# Substitutions in a nanobody designed against a Planctomycetia glutaredoxin family protein

Target, a glutaredoxin family protein from Planctomycetia: MNAHRSAIVYTRQGCHLCEEAEALLRGHGFRIEAVDIDCDRELQDRYGRCVPVVVIGGRERFRGRIDPILLRRLIAGLGL

Starting nanobody (VHH): QVQLVESGGGLVQPGRSLRLSCAASGYTIRLPRMAWYRQAPGKQRELVASILLNTPRDYADSVKGRFTISRDNGKNTVYLQMNSLKPEDTAVYYCNVPLDNYWGQGTQVTVSS

Co-folded model of the target and the binder:
Amino acid sequence: MNAHRSAIVYTRQGCHLCEEAEALLRGHGFRIEAVDIDCDRELQDRYGRCVPVVVIGGRERFRGRIDPILLRRLIAGLGL
Amino acid sequence: QVQLVESGGGLVQPGRSLRLSCAASGYTIRLPRMAWYRQAPGKQRELVASILLNTPRDYADSVKGRFTISRDNGKNTVYLQMNSLKPEDTAVYYCNVPLDNYWGQGTQVTVSS
Repeated sequence: MNAHRSAIVYTRQGCHLCEEAEALLRGHGFRIEAVDIDCDRELQDRYGRCVPVVVIGGRERFRGRIDPILLRRLIAGLGL
Repeated sequence: QVQLVESGGGLVQPGRSLRLSCAASGYTIRLPRMAWYRQAPGKQRELVASILLNTPRDYADSVKGRFTISRDNGKNTVYLQMNSLKPEDTAVYYCNVPLDNYWGQGTQVTVSS
């Protein structure tokens, strides 16, 4: 019935906000691809001051703490 | 709008080479994973190769040593170099973003005498 729910989460080791974002997304049934930005210089340069960065449907949707209300609205708006 | 566009398919003789390209547009980020799948008539779609960032990860057993996946550094364009082509490689080849389950329209590869 539902379209598949998946998210990319750019993260780094020791990031508590990243852990919170992943837990919230998993609670909404998202399959998560976690990408450690410290394994790639370009990702460090792009995201090093702003993890977690959450991508859903090919677009960046959240940085930092995810507002659960906004997440639910996004899911509904994308038909997920 | 997310869009995947494959190119480079065609009709070739066995033993020849082709290079497929896939340009992914509509993404505002560098995609971590991209993949090539293929589907021959009457068969299920199968994974051919996958890549994580710039590092190849998976190859179907039937293509190991003959096919190479690669991508432009830092970009969302992925390639499949197909060497020593065999008739059994005949299929529609699809570019795929596995996490998002987005697919291109496919490009036909036909290997025939």

The site lay mainly on target strands, where hydrophobic I8, Y10, V35 and V55 were accompanied by polar S6, R31 and E33. It also included a helix bearing E42, L43 and R46, and loop residues such as D40 and G58. Residues are numbered sequentially along each chain, not by an antibody scheme. All structures and effects were obtained by computation, not measured in experiments.

## I29V

The CDR1 substitution I29V was predicted to improve binding over the starting design. The starting nanobody could not be placed reliably on the target, whereas the mutant adopted a pose with V29 against target V55. Valine is branched like isoleucine but one carbon smaller, so it may have fitted this hydrophobic spot more easily. The mutant became the running best.

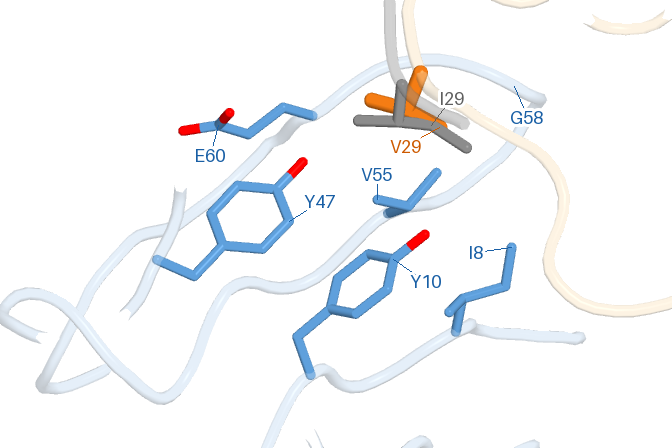
I29V with target I8, Y10, Y47 and V55, showing the old side chain in gray, the new one in orange and target residues in blue. In every panel, a dashed line is a polar contact in that particular model; the text follows the consensus of the predictions, so the two can differ.

## T28V, L53H and L99K

Combining T28V in CDR1, L53H in CDR2 and L99K in CDR3 was computed to be strongly unfavorable, and no reliable pose remained. In the running best, T28 hydrogen-bonded to the backbone of target G58, L53 rested on target D40 and L43, and L99 covered target S6, A7, I8, R31 and E33. Removing a hydroxyl and replacing two packed leucines with polar residues could each have contributed. The I29V design was retained.

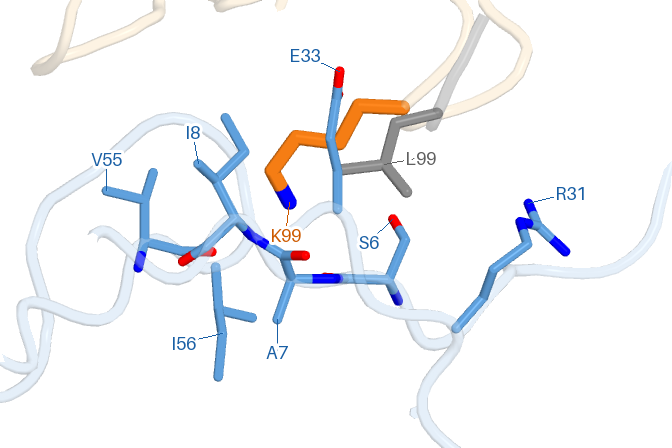
L99K overlaid on the earlier pose, with target S6, I8, R31 and E33.

## L52Y, N54R and L99I

The mutant carrying L52Y and N54R in CDR2 and L99I in CDR3 was predicted to improve binding. N54 had made no consistent contact, but the longer, positively charged R54 formed a salt bridge with target E42. I99 kept the backbone hydrogen bond to target R31, added one to S6, and now lay against I32 instead of A7. Y52 only grazed target E33 through D36. The salt bridge and the altered CDR3 fit were both plausible contributors, and all three substitutions entered the running best.

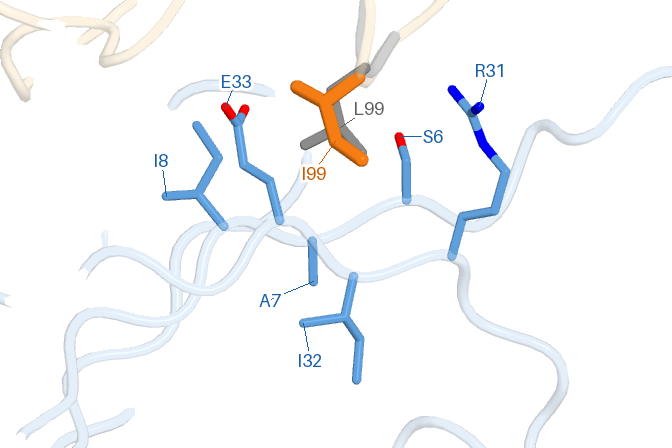
L99I with target S6, I8, R31, I32 and E33.

## Y27R, T28V and Y52S

Binding was predicted to be severely impaired by Y27R and T28V in CDR1 with Y52S in CDR2. The complex could no longer be modelled with confidence. Y27 had leaned on target G58 while T28 formed a backbone-to-backbone hydrogen bond with it. Glycine leaves its backbone accessible to a flat aromatic ring, so disturbing this pair may have loosened CDR1, although the lost ring at binder position 52 may also have mattered. The running best was unchanged.

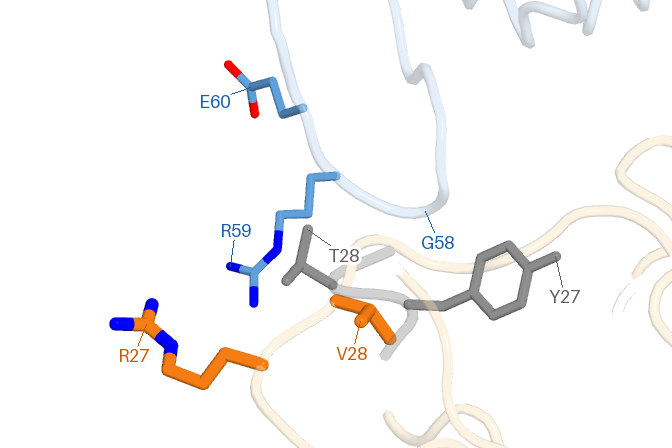
T28V and Y27R beside target G58, R59 and E60.

## P32V, L53I and I99N

P32V, L53I and I99N, one in each CDR, were together computed to be highly unfavorable, leaving no dependable pose. P32 had sat on target I8, E33 and V35, L53 on D40 and L43, and I99 on the strand surface around I8. Losing the rigid proline, shifting the branch point at position 53 and bringing a polar amide toward target I8 were all possible causes. None was carried forward.

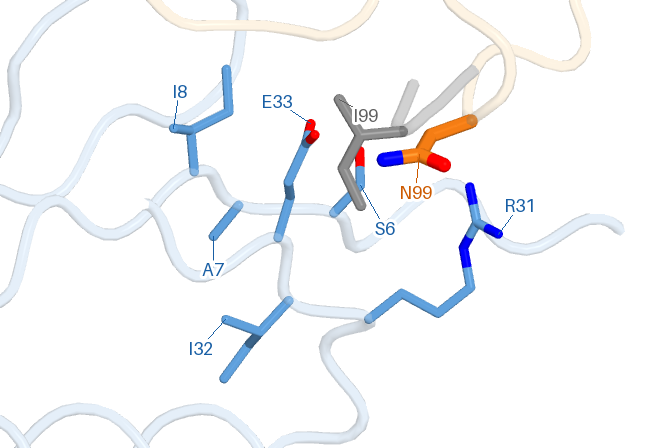
I99N superimposed on the earlier pose, with target S6, I8, R31 and I32.

## T28N, L31F and I99V

The CDR1 substitutions T28N and L31F, with I99V in CDR3, were predicted to impair binding. N28 lost the backbone bond to target G58 and only brushed R46. The smaller V99 kept its bond to target S6 and its packing on E33 but lost I8, R31 and I32, and binder D100 lost its hydrogen bond to target S6. New contacts from binder F31 and V2 to target G58, and from binder Y102 to target G57, apparently did not compensate. The mutant was set aside.

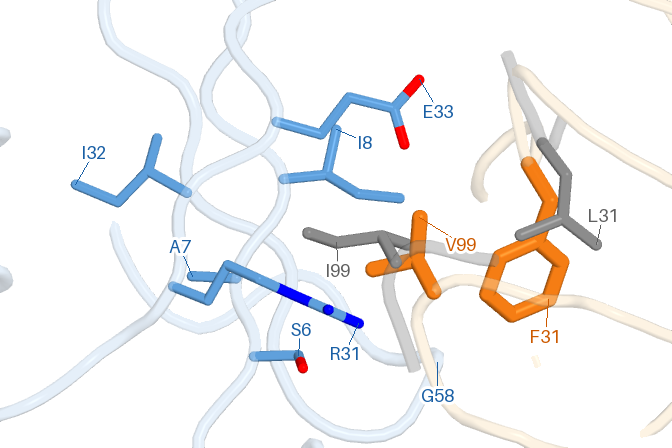
I99V and L31F with target S6, I8, E33 and G58.

## Y52K, L53K and D100Y

A large unfavorable effect was computed for Y52K and L53K in CDR2 with D100Y in CDR3, and the nanobody's placement became uncertain. Lysines might seem suited to the acidic target residues D36 and D40. However, L53 had also offered a nonpolar surface to target L43, and a bulky ring replaced the carboxylate that bonded to target S6. Either change may have outweighed any charge attraction. The running best stood.

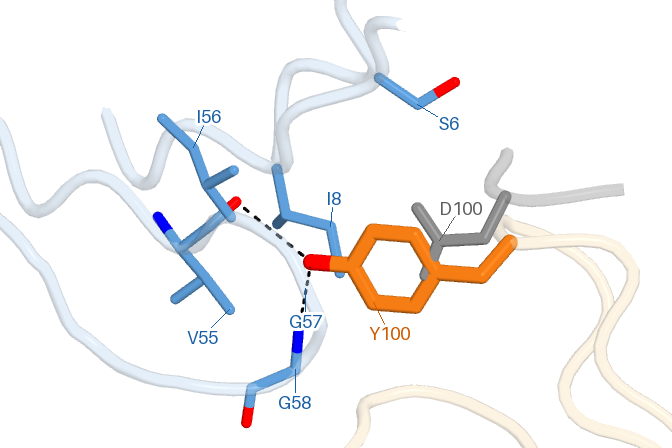
D100Y with target S6, I8, V55 and G58.

## T28Y, I99Q and N101D

T28Y in CDR1, together with I99Q and N101D in CDR3, was predicted to impair binding greatly. No convincing pose was found. Glutamine put a polar group where I99 had met target I8 and I32, and tyrosine may have crowded the backbone pairing with target G58. N101 had only skimmed target R31, and a negative charge there did not rescue the mutant, which was discarded.

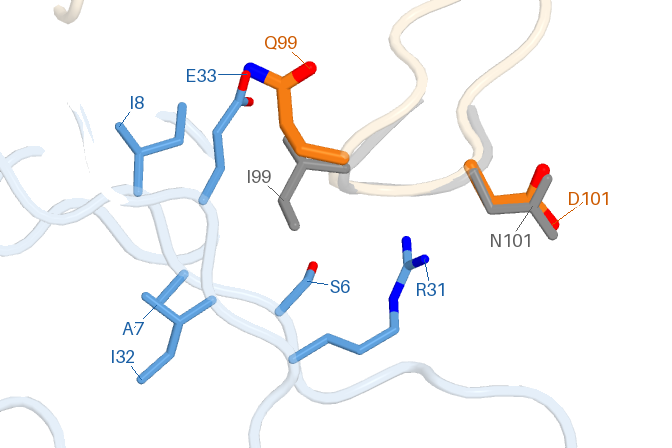
I99Q and N101D laid onto the earlier pose, with target I8, R31, I32 and E33.

## Y27N, Y52F and I99L

The combination of Y27N in CDR1, Y52F in CDR2 and the CDR3 reversion I99L was computed to be unfavorable. The pose shifted: N27 no longer held target G58, F52 remained peripheral, and L99 lay on target S6 and I8 without the backbone hydrogen bonds of I99. Binder T28, P32 and D100 also lost their contacts with target G58, E33 and S6, respectively. Because L99 had packed more broadly in an earlier design, the reversion alone may not explain the shift. The running best was kept.

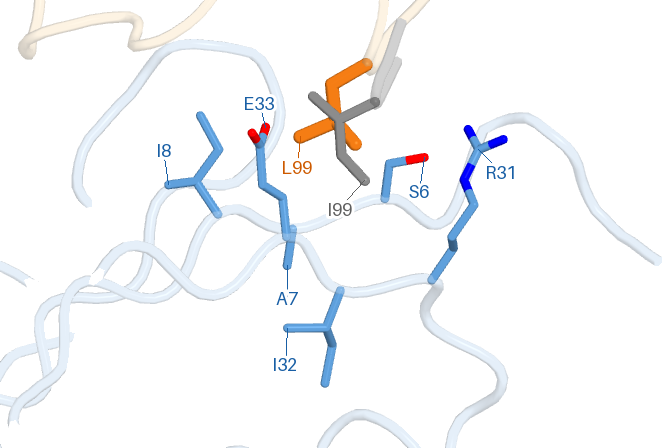
I99L with target S6, I8, R31 and E33.

## D100S

On its own, D100S in CDR3 was predicted to impair binding. Aspartate had hydrogen-bonded to target S6, whereas serine made only marginal contact with it. No other contact changed, which suggested that the reach or stronger hydrogen-bond acceptance of the carboxylate mattered here. D100 was retained.

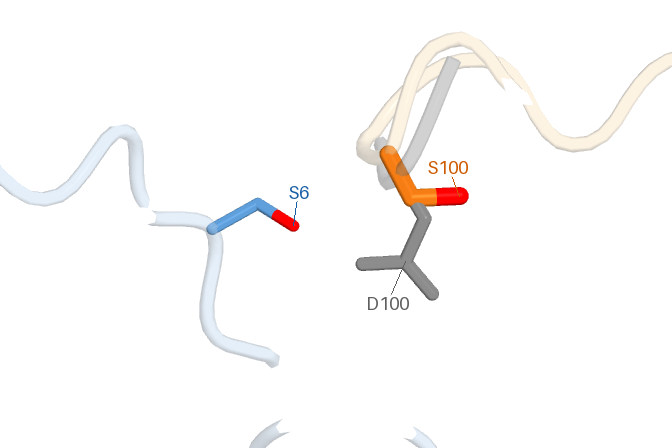
D100S beside target S6.

## T28E, I99W and N101I

With T28E in CDR1 and I99W and N101I in CDR3, binding was predicted to be much impaired, and the mutant had no well-defined pose. Tryptophan is hydrophobic but may have been too large for the space I99 occupied between target S6 and E33. Glutamate at binder position 28 could also have been repelled by target E60. These substitutions were dropped.

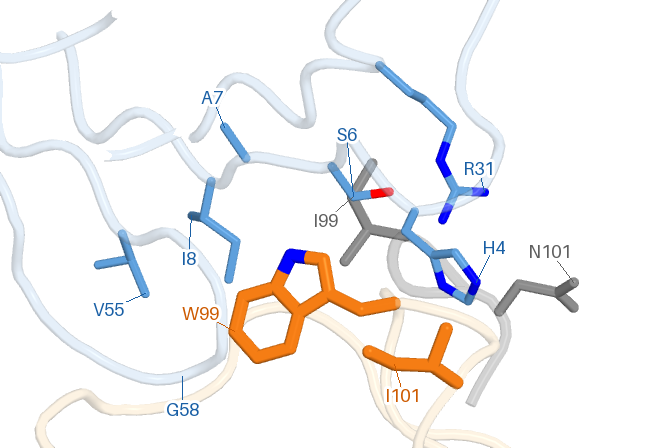
I99W and N101I with target H4, S6, I8 and R31.

## T28N, P32A and R33W

The CDR1 mutant T28N, P32A and R33W was computed to be very unfavorable and could not be positioned reliably. Tryptophan could not reproduce the salt bridge from binder R33 to target E33, and alanine offered less surface and rigidity than proline over target I8 and V35. T28N had previously accompanied loss of the bond to target G58. Their shares could not be separated, and the running best remained.

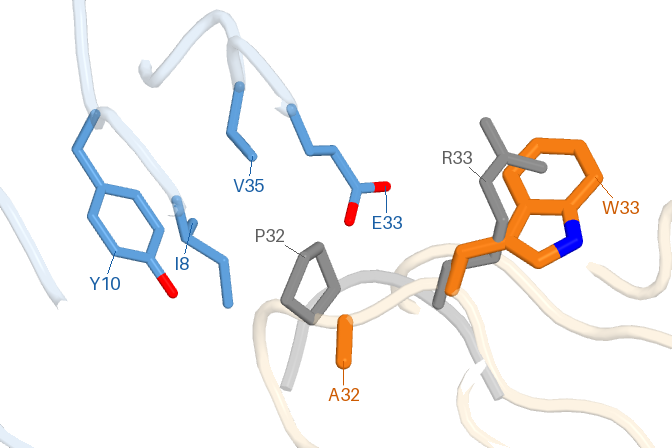
P32A and R33W overlaid on the earlier pose, with target I8, Y10, E33 and V35.

## T28R, P98K and N101E

Introducing T28R in CDR1 with P98K and N101E in CDR3 was predicted to impair binding sharply. No credible pose emerged. T28 and P98 had made backbone hydrogen bonds to target G58 and R31, respectively. Such bonds depend on loop shape, which long charged side chains and the removal of a proline may have altered. The mutant was not kept.

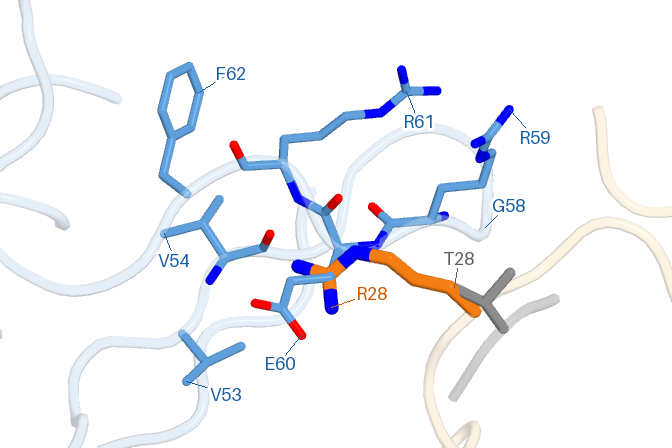
T28R superimposed on the earlier pose, with target G58, R59, E60 and R61.

## R30P, L31I and R33K

The CDR1 mutant R30P, L31I and R33K was computed to be favorable. It gave up the salt bridges from R30 to target D40 and E42 and from R33 to target E33, which K33 touched only lightly. P30 preserved the backbone hydrogen bond to target Y10 and settled against L43 and R46 in the target helix. Binder V29 gained packing on target Y10, while I31 made no persistent contact.

Closer nonpolar packing and a stiffer loop may have outweighed the lost ion pairs, particularly as binder R54 now bridged to both target D40 and E42. All three substitutions joined the running best.

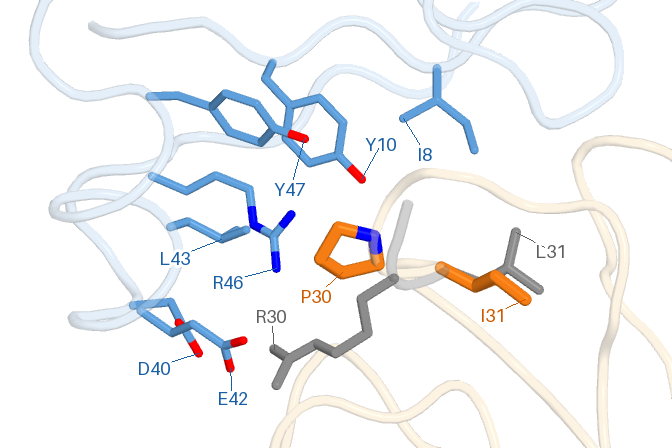
R30P and L31I with target Y10, D40, E42, L43 and R46.

## P30R, R54N and D100E

The reversions P30R in CDR1 and R54N in CDR2, with D100E in CDR3, were predicted to impair binding severely. R30 regained its salt bridges to target D40 and E42, but N54 lost those of R54, and E100 failed to keep the hydrogen bond to target S6. Binder V29 also lost its packing on target Y10, and binder T28 its bond to the backbone of target E60. Pairing the acidic residues from position 30 was therefore not enough in this combination. The running best was unchanged.

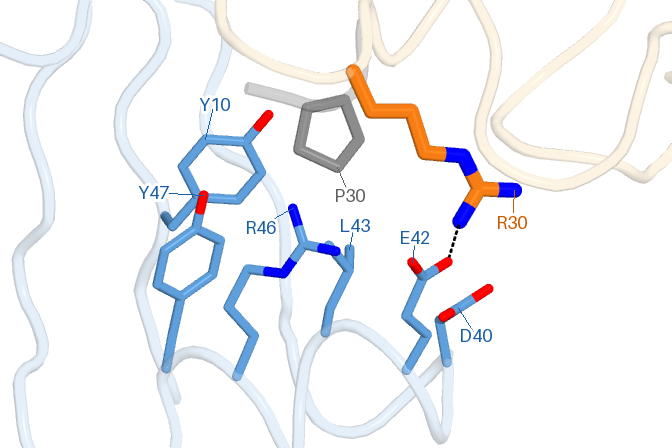
P30R with target Y10, D40, E42, L43 and R46.

## V29L, Y52L and I99K

V29L, Y52L and I99K, spanning the three CDRs, were computed to be strongly unfavorable and gave no trustworthy pose. V29 had fitted against target Y10 and V55, where leucine, like the original isoleucine, may have been too large. Lysine again placed a positive charge near hydrophobic I8 and basic R31 of the target. The light contacts of Y52 offered little explanation. The mutant was rejected.

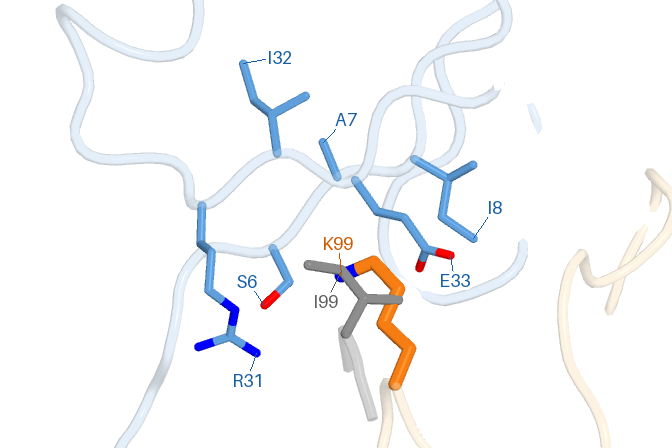
I99K with target S6, I8, R31, I32 and E33.

## The resulting design

The best design overall carried I29V, R30P, L31I, R33K, L52Y, N54R and L99I. It was predicted to bind far better than the starting nanobody, although confidence in its modelled interface was moderate.

Final sequence: QVQLVESGGGLVQPGRSLRLSCAASGYTVPIPKMAWYRQAPGKQRELVASIYLRTPRDYADSVKGRFTISRDNGKNTVYLQMNSLKPEDTAVYYCNVPIDNYWGQGTQVTVSS

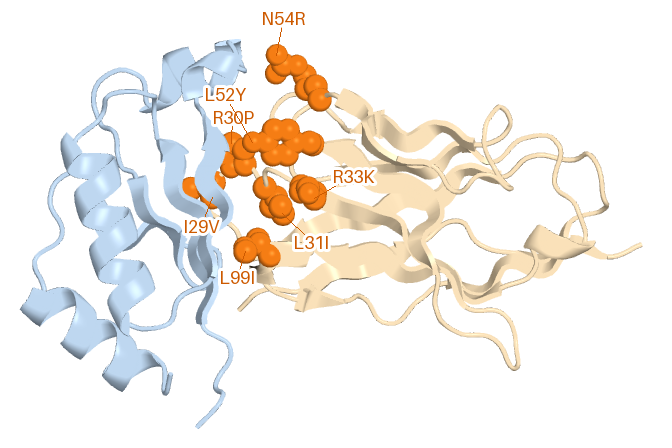
The final complex, with the target in pale blue, the binder in pale orange and side chains that differ from the start as orange spheres.

## What the predictions favored

The predictions favored compact nonpolar side chains on the target's hydrophobic residues: binder V29 on Y10 and V55, P30 and L53 on L43, P32 on I8 and V35, and I99 on I8 and I32. Backbone hydrogen bonds from binder T28, P30 and I99 accompanied this packing, and the ring of Y27 rested on target G58. The preferred charged partners were arginine at binder position 54 for target D40 and E42, and aspartate at position 100 for target S6. Only valine over isoleucine at 29 and aspartate over serine at 100 were isolated by single substitutions; the other preferences were inferred from combinations.

The predictions argued against polar, charged or very bulky residues at binder position 99, larger residues at 29, and replacement of Y27, T28, P32, L53 or D100. Salt bridges from CDR1 appeared dispensable where close packing, the backbone bonds and the R54 ion pairs were in place.